The target was a GFA family protein from Gammaproteobacteria, possibly a single domain of the full protein. The binding site was a surface patch where several strands meet two short loops, and the binder was an 85-residue minibinder that faced it with two helices. All structures and binding effects were predicted by evaluating computer-built interfaces, and none was measured.

Target sequence: MIEKHIQAGGCLCGAIRYQISGPMRDVIACHCQQCQKSSGHHVAATRVAMTDFKLNQSTRLKWFHSSRSAKRGFCENCGSNLFWTKEDGSISIFAGTLDQPCGLRLSKHIFVEDKADYYDLTDNLPKFQKNG

Starting binder sequence: QESLYDILYDAALRAKASSEGNPDRADIYKQLQIVMLRYVVDPTDFRGLYGRVAAIQGRVAKSDPLYARIQEALDKIAEERRAAQ

The predicted pose of the binder on its target:
Amino acid sequence: MIEKHIQAGGCLCGAIRYQISGPMRDVIACHCQQCQKSSGHHVAATRVAMTDFKLNQSTRLKWFHSSRSAKRGFCENCGSNLFWTKEDGSISIFAGTLDQPCGLRLSKHIFVEDKADYYDLTDNLPKFQKNG
Amino acid sequence: QESLYDILYDAALRAKASSEGNPDRADIYKQLQIVMLRYVVDPTDFRGLYGRVAAIQGRVAKSDPLYARIQEALDKIAEERRAAQ
Repeated sequence: MIEKHIQAGGCLCGAIRYQISGPMRDVIACHCQQCQKSSGHHVAATRVAMTDFKLNQSTRLKWFHSSRSAKRGFCENCGSNLFWTKEDGSISIFAGTLDQPCGLRLSKHIFVEDKADYYDLTDNLPKFQKNG
Repeated sequence: QESLYDILYDAALRAKASSEGNPDRADIYKQLQIVMLRYVVDPTDFRGLYGRVAAIQGRVAKSDPLYARIQEALDKIAEERRAAQ
């Protein structure tokens, strides 16, 4: 069992810093079209409850309303994409923004039906056409 | 100086601590988490934040220490609104 610890992270330029003080969901790779367009490839994200998440520095944090219910957080200074949420009491954090080591592993792929044609998925992880 | 985020965070943890076997308290916990997220997304939505927090407070007995903690959040929202004008 992993002991409780503080996991930190942030954007490329340092203007956005956050910390996580509780359980993090295994990393899920999402291949949907919004994830493709927002990142230039696809995203891989963990998720935490809001009471386990704290923004330490956020003055350059902006939000794009990517659908009626979904919002994507990014740094306006360096362009890093950090967060996704549907305002359900949790926040998804793009795993590449976590300080390393983070102790997480990729666990599955979702929305594979929308995956771009320029790459293949060659691992043995579960792959779901839509939300798995 | 305690931020609105810190006040909401503490209120949410207090609601969580008393939520086992109490569906109403569990929902209060969830609603406070939603307020925290709305604040992160739009910290200047003072009317919307106030309305949500006031509705949550209305579900808590005045004798409950959580009531007073939620009142501090309401006061902080009003303070931040005045500072932004």

On the target, one loop carried Met50 and Thr51, and the other Glu87, Asp88 and Gly89. The strands contributed Phe53, Lys54, Leu55, Trp63, Lys71 and Thr85. The binder's first helix lay beside Thr51, Phe53 and Lys54, while its second spanned both loops and reached Trp63. Each step tested one mutation against the baseline, the best design up to that point.

The first step was Met36Ile, in the binder's second helix, where methionine rested against the target's Met50 and Thr51. The variant's predicted affinity stayed about level with the baseline, which was retained. Isoleucine touched only Met50, but the binder's Tyr29 picked up packing against Thr51, and its Tyr5 hydrogen-bonded to the backbone of the target's Leu55. These small gains may have offset the shorter side chain's loss of reach.

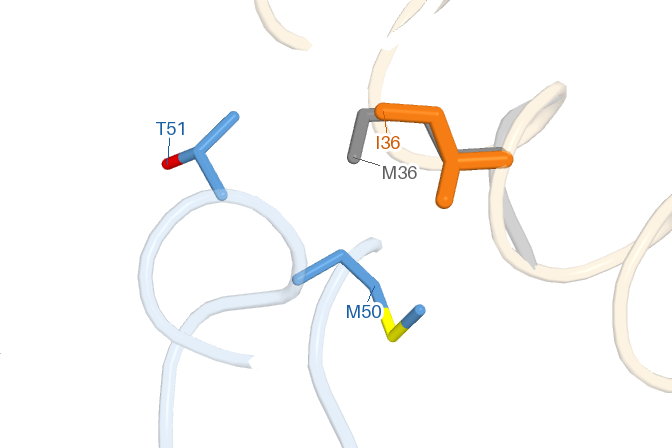
Met36Ile beside the target's Met50 and Thr51, with the old side chain in gray, the new one in orange and target residues in blue. In every panel, a dashed line is a polar contact in that particular model; some don't hold up in repeat predictions, and the text doesn't count them.

Next came Leu37Tyr, at a second-helix leucine that contacted the target's Met50 and Thr85. The computed verdict on binding was unfavorable, and the mutation was dropped. The variant could not be placed reliably on the target, so its contacts were unknown. A long, rigid aromatic side chain may have needed more room than this spot offered.

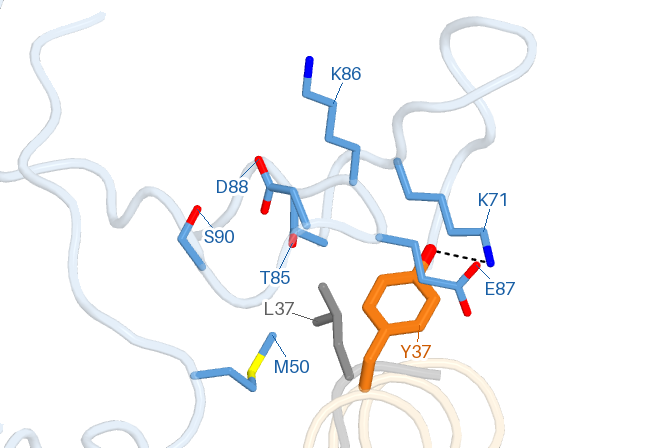
Leu37Tyr among the target's Met50, Thr85 and Glu87.

Ile34Val shortened a second-helix side chain that lay against Glu87 and Asp88 in the target's loop. The mutant was expected to bind much as the baseline did, and isoleucine stayed. Valine held on to Asp88 and gave up Glu87, suggesting that the extra carbon and its contact contributed little.

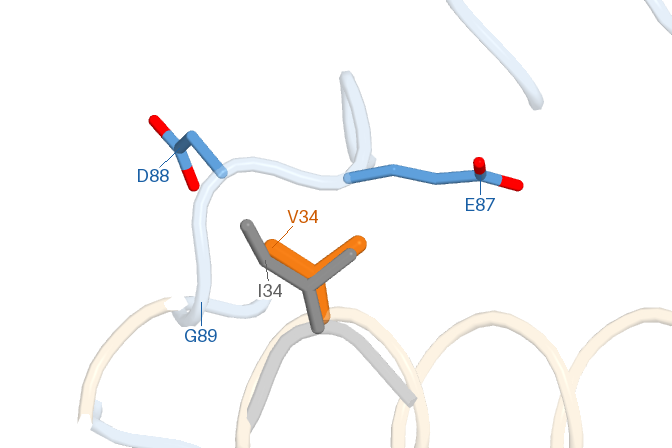
Ile34Val next to the target's Glu87, Asp88 and Gly89.

In the first helix, Ala12Val enlarged a residue that only grazed the target's Thr51. Modelled engagement with the target faded, so alanine was kept. No dependable complex emerged to show why. Valine is bulkier and less suited to a helix than alanine, and either property could have mattered.

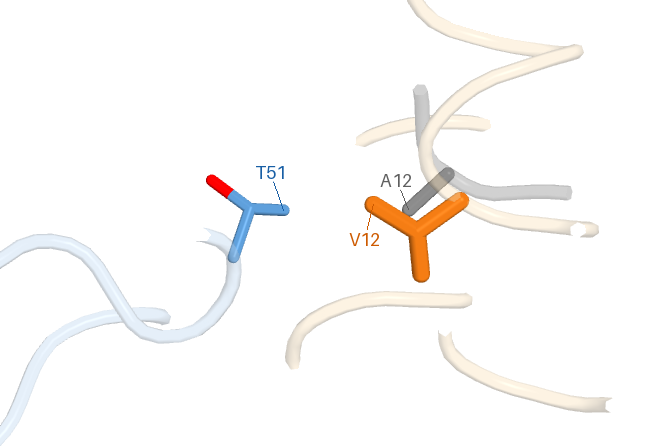
Ala12Val near the target's Thr51.

Asp6Trp, also in the first helix, replaced an aspartate at the fringe of the target's Lys54. The calculation suggested that binding loosened, and the baseline stood. The variant's position on the target was uncertain. Plausibly, a negative charge near the lysine had been useful even with little direct contact, and a large neutral ring was no substitute.

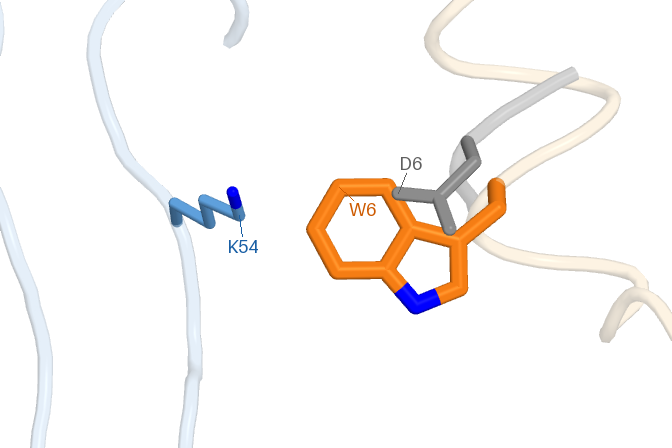
Asp6Trp near the target's Lys54.

Leu37Lys returned to the leucine lying against the target's Met50 and Thr85. Bearing this substitution, the binder was predicted to bind less strongly, and it was set aside. Again there was no trustworthy binding arrangement. Although the acidic Glu87 and Asp88 were nearby on the target, lysine may have been too long for the space, as tyrosine may have been, and partly burying its charge would have added a cost.

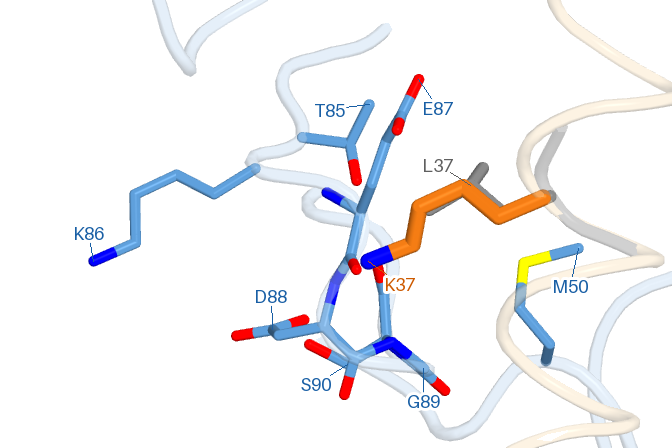
Leu37Lys laid onto the earlier design's pose, with the target's Met50, Thr85, Glu87 and Asp88.

Farther along the second helix, Val40Ile added a carbon to a side chain that met the target's Leu55 and Trp63. Predicted affinity rose, and this variant became the baseline. Isoleucine kept both partners, and its backbone formed a hydrogen bond with Trp63, while the binder's Tyr29 gained packing against Thr51. The larger side chain probably filled this hydrophobic patch more fully. Since the new hydrogen bond came from the backbone, a small shift in how the helix sat may also have helped.

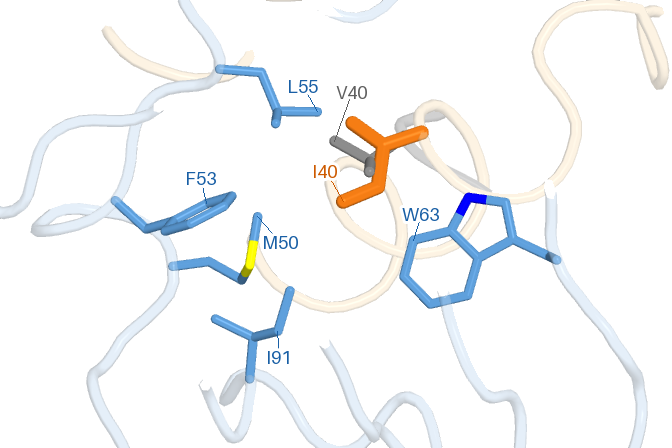
Val40Ile with the target's Leu55, Trp63 and neighboring residues.

Gln33Asn shortened a second-helix glutamine that, in the new baseline, hydrogen-bonded to the backbone of the target's Met50 and lay against Met50, Thr51 and Gly89. The modelled effect on binding was unfavorable, so glutamine remained. The complex was too uncertain to inspect. Asparagine offers the same amide on a chain one carbon shorter, which suggested that reach mattered as well as hydrogen-bonding ability.

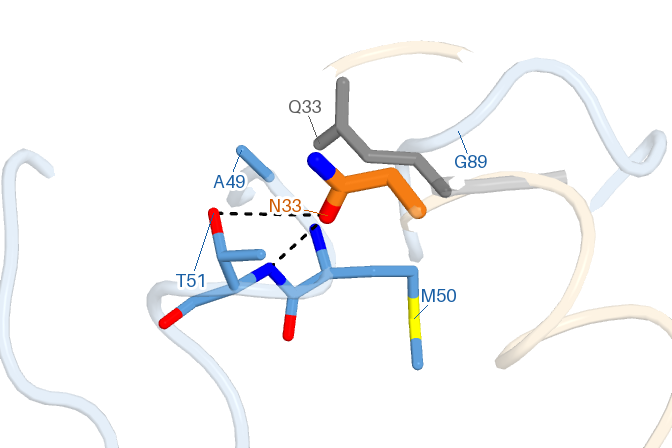
Gln33Asn among the target's Ala49, Met50, Thr51 and Gly89.

Ala12Ser added a hydroxyl to the first-helix alanine that brushed the target's Thr51. This mutant was expected to bind far less avidly than the baseline and was discarded. It gave no credible complex, and so slight an original contact did not explain the size of the loss. Serine and valine both favor a helix less than alanine does, so the position may have mattered mainly for the binder's own structure.

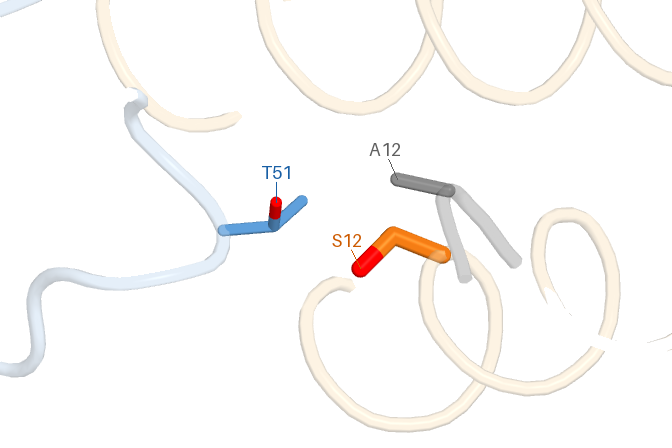
Ala12Ser near the target's Thr51.

Leu37Val trimmed the leucine that by now touched the target's Met50, Thr85, Glu87, Gly89, Ser90 and Ile91. Computed engagement with the target intensified, and the mutation joined Val40Ile in the baseline. Valine retained only Met50, Thr85 and Glu87, so a longer list of neighbors had not meant a better fit. Taken with tyrosine and lysine, the result suggested a cramped spot where a compact, nonpolar side chain let the helix settle more comfortably.

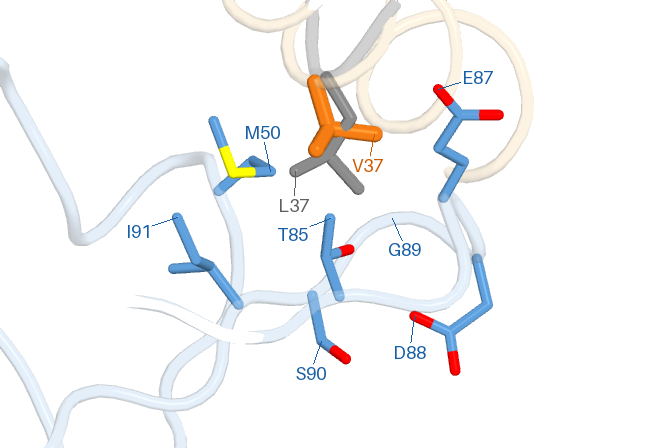
Leu37Val with the target's Met50, Thr85, Ile91 and the loop from Glu87 to Gly89.

Ile34Leu moved the branch point of a side chain that now leaned on the target's Asp88 alone. The modelling indicated much looser binding, and isoleucine was kept. No reliable placement was found, leaving the cause open. Isoleucine and the tolerated valine both branch at the carbon next to the backbone, whereas leucine branches farther out, so shape may have counted for more than size beside this loop.

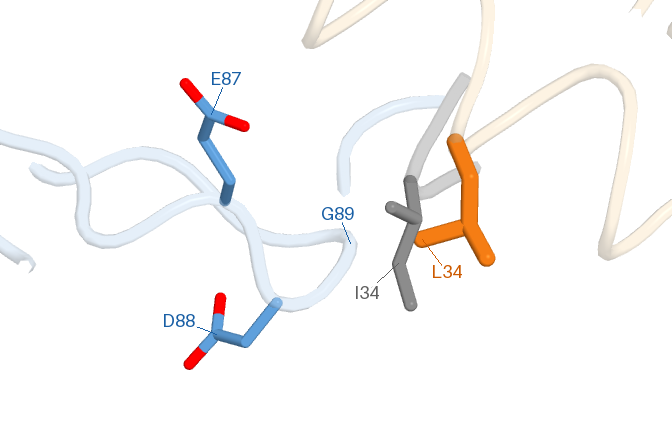
Ile34Leu next to the target's Glu87, Asp88 and Gly89.

Gln33Val put a short hydrocarbon in place of the glutamine that bonded to the target's Met50 backbone and touched Thr51 and Gly89. With this substitution the binder was predicted to bind far less strongly, and the baseline did not change. Its contacts could not be established. Valine lacks both the length and the amide of glutamine, which would fit a larger loss than with asparagine, although the two were tested on different baselines.

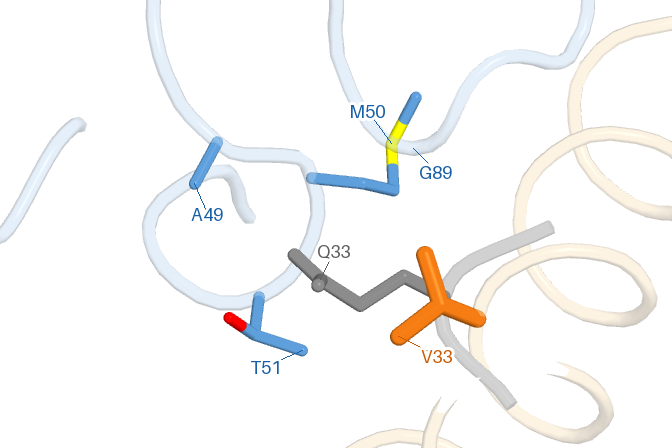
Gln33Val among the target's Ala49, Met50, Thr51 and Gly89.

Back in the first helix, Leu13His altered a residue that sat against the target's Thr51. Predicted affinity remained roughly level, and leucine stayed. Histidine preserved the packing and added a hydrogen bond to the Thr51 backbone, and the binder's Tyr9 came into contact with the target's Lys54. A polar group must give up bonds to water to make one at an interface, which may be why the extra bond brought no clear gain.

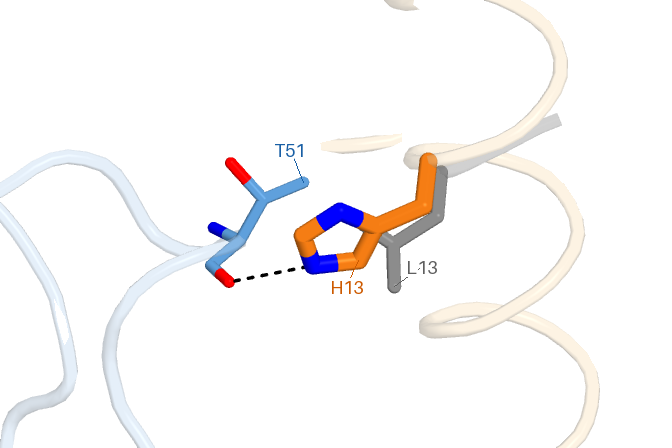
Leu13His beside the target's Thr51.

Val41Arg introduced a long, positive side chain where a second-helix valine had nestled against the target's Trp63 and Lys71. The computed verdict on binding was strongly unfavorable, so valine was retained. The variant had no well-defined position on the target. Arginine may have crowded the tryptophan and been repelled by the lysine, whereas valine could pack against the nonpolar parts of both.

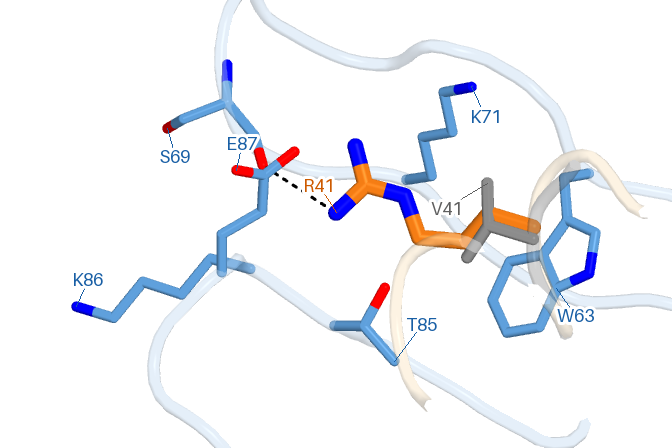
Val41Arg with the target's Trp63, Lys71 and Glu87.

Arg38Tyr replaced a second-helix arginine that lay along the target's Glu87 and formed a salt bridge with it. The mutant was expected to bind less avidly than the baseline and was not kept. Tyrosine made only glancing contact with Glu87, although the binder's Val37 gained a contact with the target's Gly89. That addition apparently could not make up for the lost charge pair.

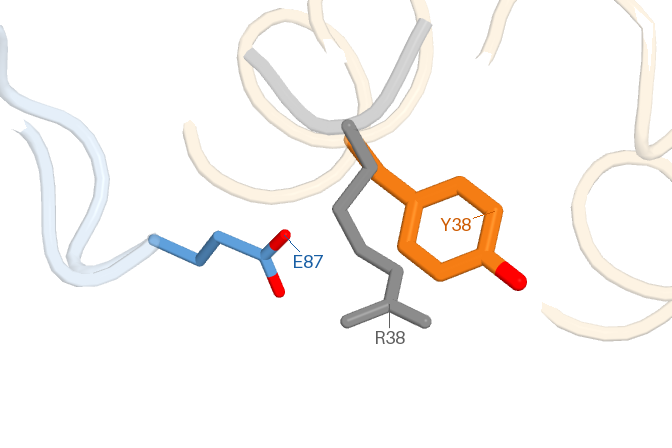
Arg38Tyr beside the target's Glu87.

Tyr9Gln changed a first-helix tyrosine that packed against the target's Thr51 and hydrogen-bonded to its backbone. Predicted engagement with the target intensified greatly, and the variant became the baseline. Glutamine kept the hydrogen bond without the packing. Elsewhere in the binder, Tyr5 gained packing against the target's Phe53, and Tyr29 lost its packing against Thr51. Removing the ring may have let the helix sit better, though these modest contact changes did not fully explain so large an effect.

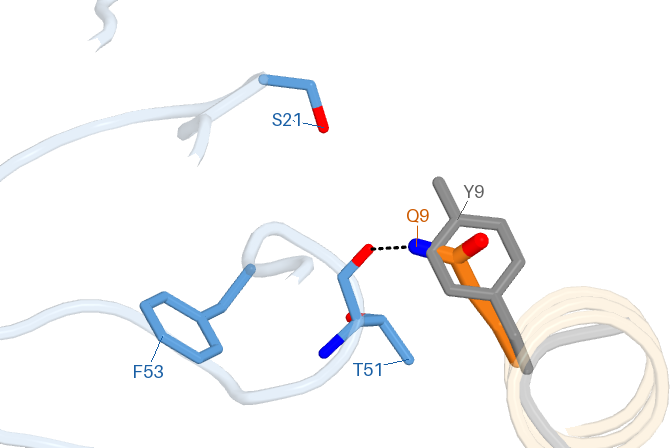
Tyr9Gln with the target's Ser21, Thr51 and Phe53.

The best design overall was therefore Tyr9Gln + Leu37Val + Val40Ile. It was predicted to bind far better than the starting design, and its interface was modelled with confidence.

Final binder sequence: QESLYDILQDAALRAKASSEGNPDRADIYKQLQIVMVRYIVDPTDFRGLYGRVAAIQGRVAKSDPLYARIQEALDKIAEERRAAQ

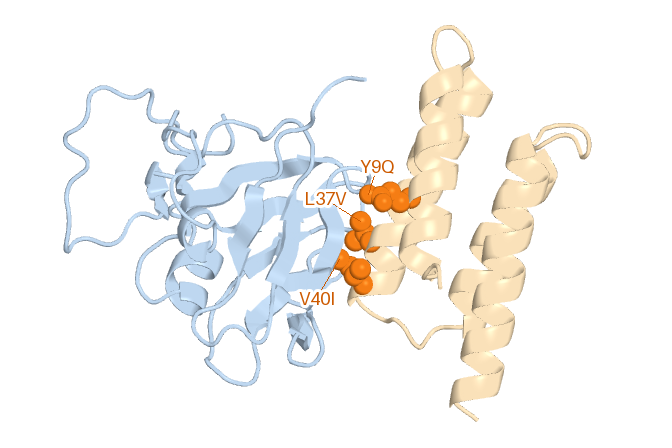
The whole final complex, with the target in pale blue, the binder in pale orange and the side chains that differ from the start as orange spheres.

Taken together, the predictions favored hydrogen bonds to the target's backbone around Met50 and Thr51. Glutamines at binder positions 9 and 33 supplied these, with shorter residues disfavored at 33 and tyrosine much less suitable at 9. The binder's Tyr5 and Tyr29, never varied, added hydrogen bonds in the same region. Positions 13 and 36 were more forgiving, accepting histidine and isoleucine respectively.

Along the second helix, the predictions favored closely sized nonpolar side chains: valine at 37 against the target's Met50 and Thr85, isoleucine at 40 against Leu55 and Trp63, valine at 41 against Trp63 and Lys71, and isoleucine or valine at 34 beside Asp88. They also favored complementary charges, with the binder's Arg38 pairing with Glu87 and its Asp6 forming a salt bridge with Lys54 in the final model. The changes to avoid, on these predictions, were aromatics in place of those charges, long or charged side chains at 37 and 41, leucine at 34, and valine or serine in place of the binder's Ala12.